The target is CTO1 family protein C17G9.12c from Schizosaccharomyces pombe.

Target sequence: MLYIVDFDETITTYDTIHLLAEAVNKPEEWSVISDKYWQEYLAWREALPHSTTLTSYLPLLGGSRYLEEASIKRIEKSQYFSGLSEGALDNIVQLITLRAGFVEFINALVPDLRVSKTIFHVLSVNWSARVIEQTLLHHTDLTADLLCVHANDFDFDTSTNTTNGRILARNASSLLMNSTDKVREFRRIVQTDAVSSPLNVVYIGDSPTDFGCLQISPISILMRSNQKYYDILSRFEDVQLVDISEFPVQKAVPGKKIIYTCSDWCAIQKAFLA

Starting nanobody binder, numbered sequentially along the chain: EVQLVESGGGLVQPGGSLRLSCAASGFTVSSNYMSWVRQAPGKGLEWIGRIYTSGSTSYNPSLKSLVTISRDNSKNTLYLQMNSLRAEDTATYYCARSQWYRTGSDYWGQGTTVTVSS

Predicted starting complex, target first:
């Protein structure tokens, strides 16, 4: 089994990107950047046409790229994330809580990870691959050699051993900002790891940034972090939502993508690792 | 389940004051960026302001003197205080949990209607 898993609100109980901004502790500077993003987002959201299929919805989500890029450029130009030490980033790990059953699931998976019977990747739009890595290494039996994180990361100034204010892609061909970027990197991971092994691919995510990967993955799981995301998918004519307790469904409805749903990692473990 | 329920709307005279409430459930208000947004009849969405996890607030410059955002963490409730109301403040007022940098992950209440009329 090749696992490709979202981080925020899929592995974690809540979004962690705001913790990065709070670690800088310049809330007035941050509000200028974040309010501008929110205003651009409101304008984009208001202009979205209605969609009846996931297939037609995904290009609309990809249309957010310009406002995501603009915000990253504002962050970099302001130097907001300049001057963070590795220790400051590692302290954020102390504030992160994991979704129920994840630690048990991943620790049960470790023996198969060591012998390459299974492979585990994180795929995230988060800005700190370091915080993701340290969170997983600190709270689980994972070792660095068993884990691959595809996300953005802070660049470091080697002369000061602190962040230089840039946000760069880590283990990805370019910045990861939206659903379209996640699909690009999902395909790259599958081409790399599935070429030498007939592994089934599972994508697990919670939000619209995951919807592209949920459409294309052979096995797709929606972590029910928010009823809104479930409701968005449930209205699409080309999607069939099925509780993970019914895995595997033997016959799909023609023209519909099966997306399994669950509320925690205990349900995933019961379905896959029984 | 995530829910946002706005209340406290109604009819108010010009020059009057009104306090709107947004009761949240299924998540912690103080752990999220929370916003007020309004929509006047036949108009687009207008951002009013935001409260950050720190408790810091920011406002639309055109409304800053008229509005105050606050929260009560013990009640998991967001507030909008509006003063010196005018006819152009007639709108549906929404509270929103704004998820940043995860396009499409924002969550909105049903709204509450404020009518400013003599």
């Amino acid at each position: 089994m090749l696992y490709i898993v979202d981080f925020d609100e899929t592995i974690t109980t809540y979004d962690t990107i705001h913790l990065l901004a709070e670690a800088v502790n310049k809330p007035e500077e941050w509000s200028v950047i974040s309010d501008k993003y929110w205003q651009e987002y409101l304008a984009w959201r208001e202009a979205l046409p209605h969609s009846t299929t996931l297939t037609s919805y995904l290009p609309l989500l990809g249309g957010s790229r310009y406002l995501e890029e603009a915000s990253i450029k504002r962050i970099e130009k302001s130097q907001y994330f300049s001057g963070l030490s590795e220790g400051a980033l590692d302290n954020i790990v102390q504030l992160i809580t994991l979704r129920a059953g994840f630690v048990e699931f991943i620790n049960a998976l470790v023996p198969d990870l060591r012998v390459s019977k299974t492979i585990f990747h994180v795929l995230s739009v988060n800005w700190s691959a370091r915080v993701i890595e340290q969170t997983l290494l600190h709270h689980t039996d994972l070792t660095a050699d068993l884990l691959c994180v595809h996300a953005n990361d802070f660049d470091f100034d080697t002369s000061t051993n602190t962040t230089n204010g840039r946000i760069l892609a880590r283990n990805a061909s370019s910045l990861l900002m939206n659903s379209t970027d996640k699909v690009r990197e999902f395909r790259r991971i599958v081409q790399t790891d599935a070429v030498s092994s007939p592994l089934n691919v599972v994508y697990i995510g919670d939000s619209p940034t995951d919807f592209g990967c949920l459409q294309i993955s052979p096995i797709s799981i929606l972590m029910r972090s928010n009823q809104k995301y479930y409701d968005i998918l449930s209205r699409f004519e080309d999607v069939q939502l099925v509780d993970i307790s019914e895995f595997p469904v033997q016959k799909a409805v023609p023209g519909k993508k099966i997306i399994y749903t669950c509320s925690d990692w205990c349900a995933i473990q019961k379905a896959f690792l029984a | 389940e995530v829910q946002l329920v706005e209340s406290g709307g109604g009819l108010v005279q010009p020059g009057g004051s009104l306090r709107l409430s947004c009761a949240a459930s299924g998540f912690t208000v103080s752990s999220n960026y929370m916003s007020w947004v309004r929509q006047a009849p036949g108009k687009g969405l207008e951002w009013i302001g935001r409260i950050y996890t720190s408790g810091s607030t920011s406002y639309n410059p055109s409304l800053k003197s008229l509005v105050t955002i606050s929260r009560d963490n013990s009640k998991n409730t967001l507030y909008l205080q509006m003063n010196s109301l005018r006819a152009e403040d007639t709108a549906t007022y929404y509270c929103a949990r704004s998820q940043w940098y995860r396009t499409g992950s924002d969550y909105w209440g049903q709204g509450t209607t404020v009518t400013v009329s003599s």

All structures and binding effects below are computed estimates, presumably reasonable but never measured.

Problem: Does N32H+Q99H bind better or worse than the starting design, our first reference?

Solution: Far worse, by prediction. In the reference, binder N32 in CDR1 has no steady target contact, and Q99 in CDR3 only grazes target E9, D15 and Y229. The variant cannot be placed reliably, and those sparse contacts do not explain the loss.

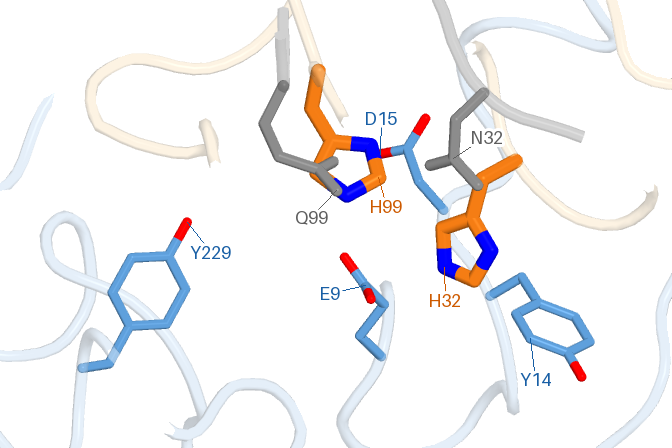
N32H+Q99H near target E9, D15 and Y229, with old side chains gray, new ones orange and target residues blue. Each close-up shows one of several predicted models, with close polar atoms joined by dashes; some don't hold up in repeat predictions, and the text doesn't count them.

Problem: Does Y101K, in CDR3, make the association less stable?

Solution: Yes, the modelled association is much less stable. Both side chains lie against target I17 and W127, so the likely cost is chemical: a charged lysine replaces an aromatic ring in hydrophobic surroundings.

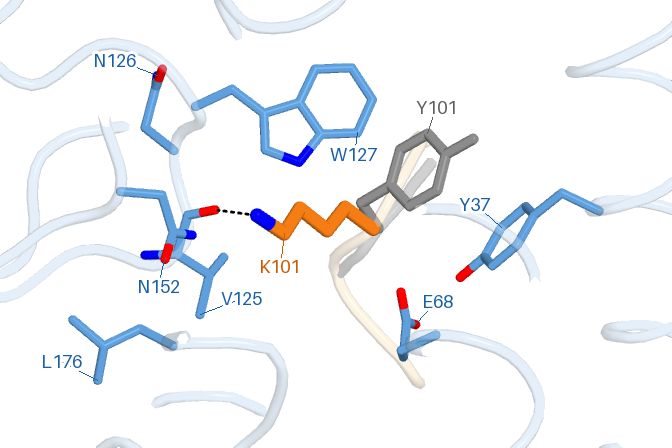
Y101K among target Y37, E68, V125 and W127.

Problem: After S56R+Q99H+G104D, does the binder hold the target more or less avidly?

Solution: Apparently neither; predicted binding is about the same, and the reference stays. In CDR2, binder S56 barely reaches target P27, whereas R56 rests on P27 and E28 and hydrogen-bonds to target S31. In CDR3, H99 meets target Y37 and Y41, and D104 adds a salt bridge to target K228. Binder Y101, however, loses target I17. New contacts need not add up to a gain.

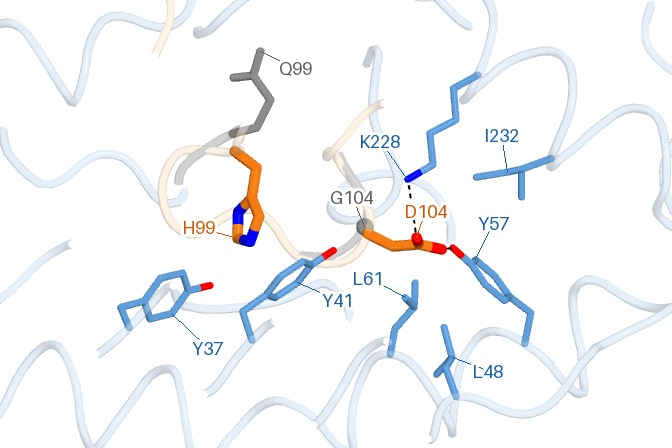
Q99H+G104D with target Y37, Y41, Y57 and K228.

Problem: Does S56R+S98V weaken or strengthen binding?

Solution: It weakens predicted binding. Binder R56 makes the same contacts as in the previous variant, so suspicion falls on V98 in CDR3. Like serine, it touches target W38, but its branched, nonpolar side chain may fit less well.

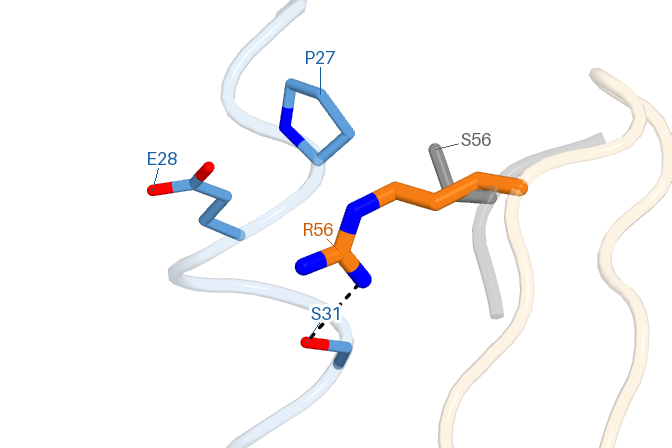
S56R beside target P27, E28 and S31.

Problem: Is W100Y a gain or a loss for binding?

Solution: A predicted gain, and it becomes the reference. In CDR3, W100 leans on target Y37. Tyrosine keeps that contact, adds target W30, S34 and W127, and hydrogen-bonds to S71. The smaller ring probably settles better among these aromatics while offering a useful hydroxyl.

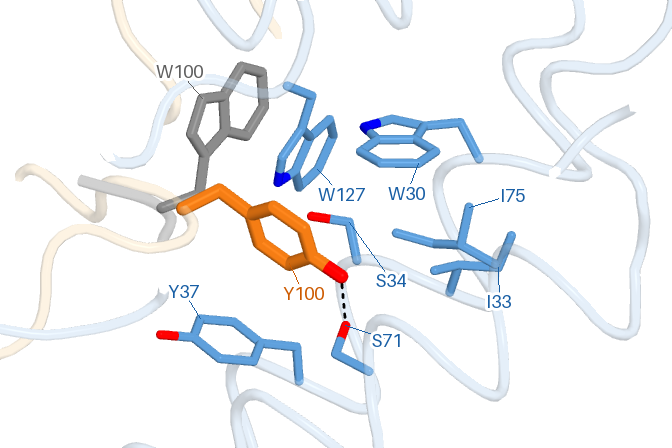
W100Y among target W30, Y37, S71 and W127.

Problem: Would S35H+Y100W bind better or worse than the reference?

Solution: Far worse in the prediction, with no dependable pose. Y100W undoes the previous gain, and binder S35 in CDR1 had been hydrogen-bonded to target W38. Since the starting design accommodates W100, histidine crowding W38 is a plausible further cost.

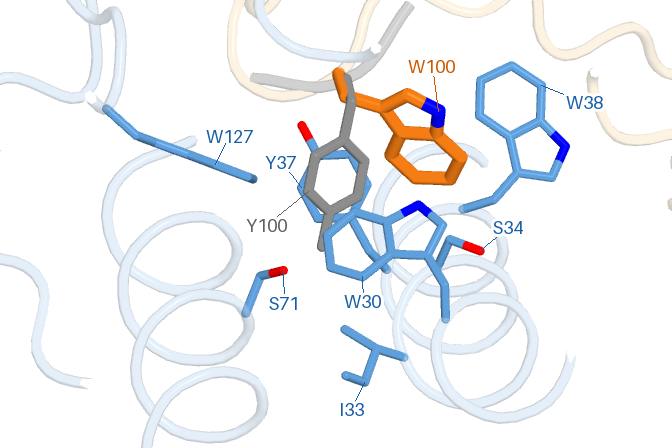
Y100W with target W30, Y37, W38 and W127.

Problem: Does Y101H destabilize the complex?

Solution: No, the computed complex is more stable, and the swap is kept. In the current reference, binder Y101 touches target S71, I75 and W127. Histidine retains W127, reaches I17 and I72, and hydrogen-bonds to target E68 and, through its backbone, Y37. Unlike lysine, this compact ring may satisfy polar partners without bringing a full charge.

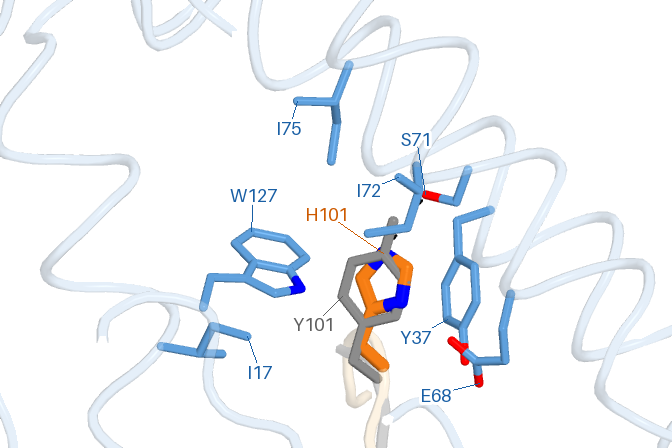
Y101H among target I17, Y37, E68, I72 and W127.

Problem: With Q99P+Y100W+H101Y, is binding more or less avid?

Solution: Less avid, the prediction suggests. Binder P99 loses glutamine's hydrogen bond to target Y37, while W100 and Y101 give up bonds to target S71 and E68. Two helpful swaps are reversed at once, so proline's own effect is unclear.

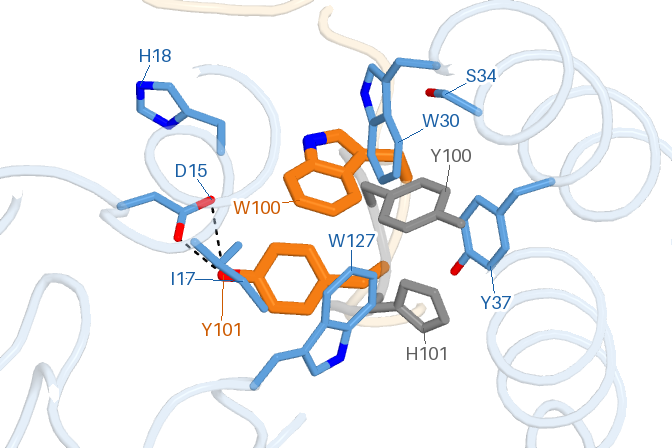
Y100W+H101Y with target D15, I17, H18 and W127.

Problem: Does S98H+Y100W+H101Y strengthen or weaken binding?

Solution: It greatly weakens modelled binding. The same two reversals now accompany H98, which extends beyond serine's contact with target W38 to Y37 and Y41. Binder D106 loses its contact with W38, and binder R50 its salt bridge to target D35. The added bulk may be displacing neighbours.

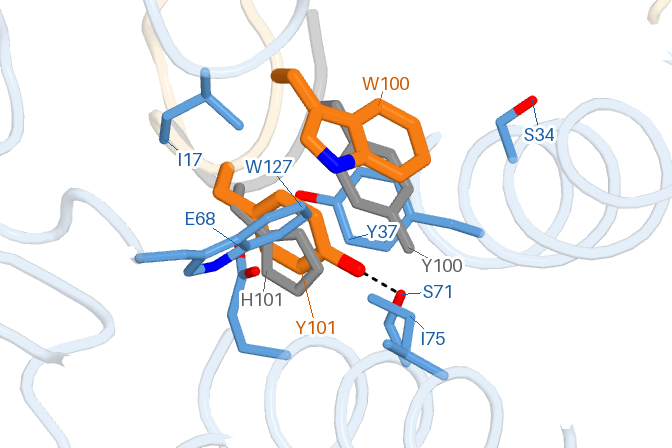
Y100W+H101Y with target Y37, E68, S71 and W127.

Problem: Would you call Y100V+H101A+R102F+S105K a gain or a loss?

Solution: A computed gain, and all four CDR3 swaps carry forward. The smaller V100 touches target I17 and W30, and A101 keeps W127. Binder R102 had salt bridges to target E9, D15 and D206; F102 instead nestles against I17, V125, W127 and M177, with backbone hydrogen bonds to Y37 and E68. Binder K105 trades serine's backbone bond to target Y229 for a salt bridge to D15. The loop seems to redistribute its hydrophobic and charged roles, though no single swap can take the credit.

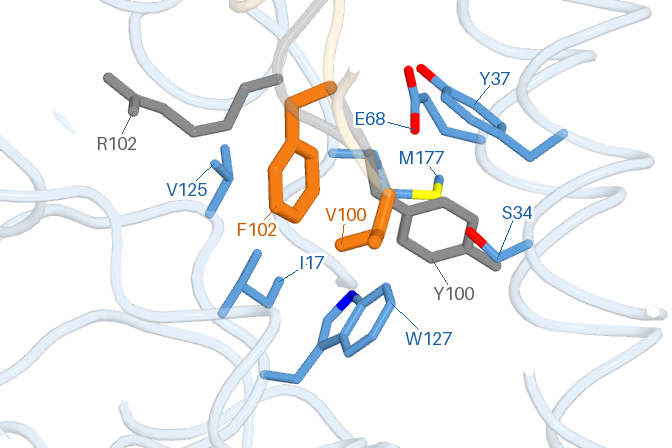
Y100V+R102F among target I17, V125, W127 and M177.

Problem: Should we expect better or worse binding from S35Y+F102Y?

Solution: Much worse; predicted binding drops and no reliable pose emerges. Binder Y35 puts a large ring where serine bonded to target W38, and Y102 adds a hydroxyl where phenylalanine met the hydrophobic patch around target V125. Either could be responsible.

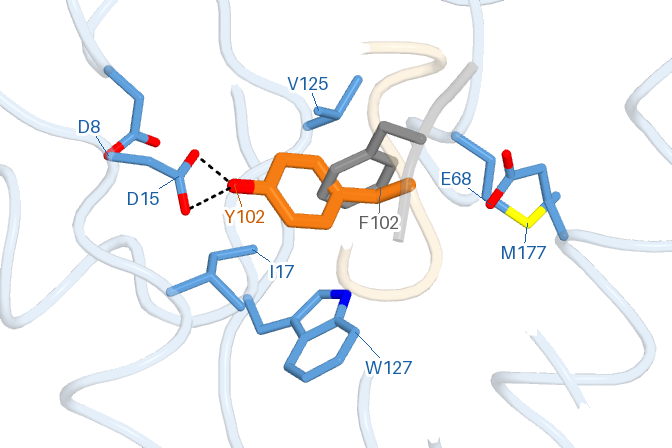
F102Y near target I17, V125, W127 and M177.

Problem: Is the association less stable with S54K+S56R+S98D?

Solution: No, computed stability is about the same, and the reference stands. Binder position 54 in CDR2 has no steady contact before or after, and R56 again reaches target P27, E28 and S31 without evident benefit. Binder D98 keeps serine's contact with target W38, suggesting that a small polar residue is tolerated.

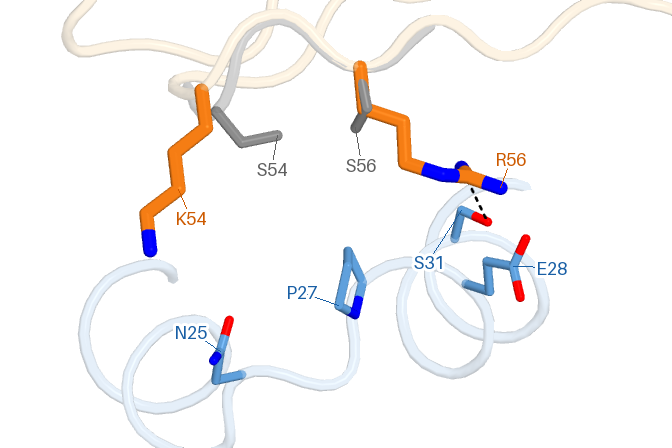
S54K+S56R near target P27, E28 and S31.

Problem: After Y52L+F102N, does the binder bind more or less avidly?

Solution: Slightly more avidly, as modelled, making this the reference. In CDR2, Y52 touched target W30 and S31 and hydrogen-bonded to D35; leucine rests on target P27 instead. Binder N102 keeps only V125 from the target's hydrophobic patch but preserves the backbone bonds to Y37 and E68, which may matter more than the ring. Elsewhere, binder Q39 gains a hydrogen bond to target E46. The contacts do not clearly explain the small gain.

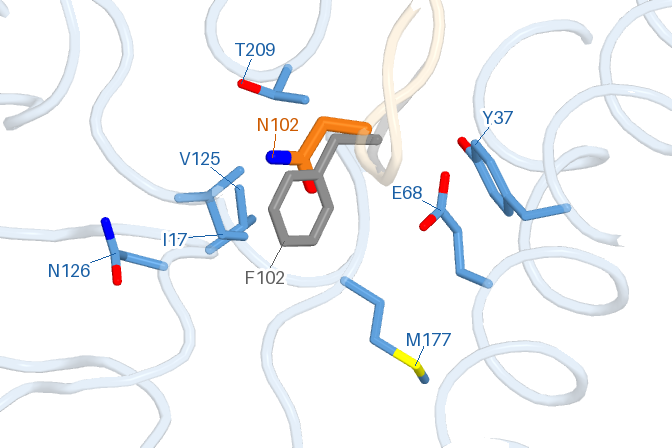
F102N with target Y37, E68 and V125.

Problem: Does S31H+S58M+N102Y weaken or strengthen the interaction?

Solution: It sharply weakens the predicted interaction, and the pose shifts. Binder position 31 in CDR1 still only brushes target H18, M58 in CDR2 loses serine's hydrogen bond to target D35, and Y102 lies against target I17, V125, N126 and W127 without the earlier backbone bonds. Binder Y33 and S35 also lose their hydrogen bonds to target W30 and W38. The blame cannot be assigned to one swap.

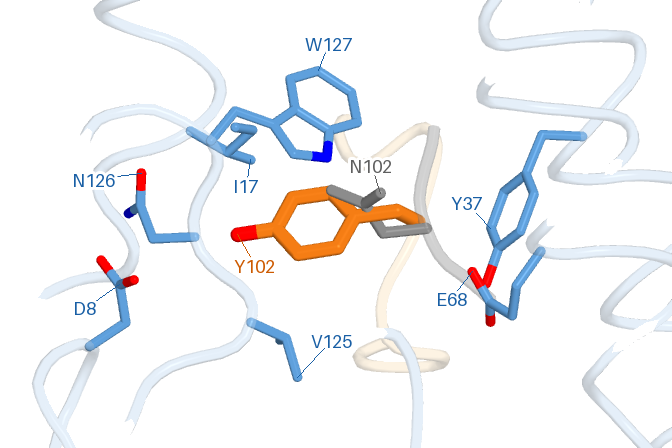
N102Y near target I17, Y37, E68 and W127, with the old binder laid onto the new pose.

The best design carries Y52L+W100V+Y101A+R102N+S105K and is predicted to bind far better than the start, with a confidently modelled interface.

Final sequence: EVQLVESGGGLVQPGGSLRLSCAASGFTVSSNYMSWVRQAPGKGLEWIGRILTSGSTSYNPSLKSLVTISRDNSKNTLYLQMNSLRAEDTATYYCARSQVANTGKDYWGQGTTVTVSS

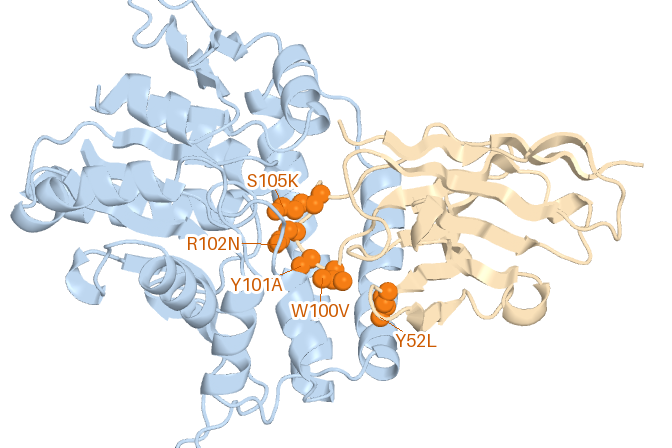
The final complex, with the target pale blue, the binder pale orange and side chains that differ from the start as orange spheres.

The predictions favor a binder that keeps its grip on the target's helical face around W30, W38 and L42. Aromatic binder residues Y33, W47 and W108 supply packing, while S35 and S58 supply small hydrogen-bonding side chains. Complementary charges complete the interface: binder R50 pairs with target D35, K105 with target E9 and D15, and D106 with target R45 and K228.

In CDR3, they favor side chains smaller than the original rings at 100 and 101: tyrosine and histidine, or valine and alanine alongside the swaps at 102 and 105. At 102, phenylalanine and asparagine both allow backbone bonds to target Y37 and E68, and 98 seems best kept small and polar.

The clearest thing to avoid is lysine at binder position 101. Bulky residues at 35, valine or histidine at 98, and tyrosine at 102 also look unfavorable, though each appears only with other swaps. Extra positive charge at 54 or 56 shows no predicted benefit in the combinations tried.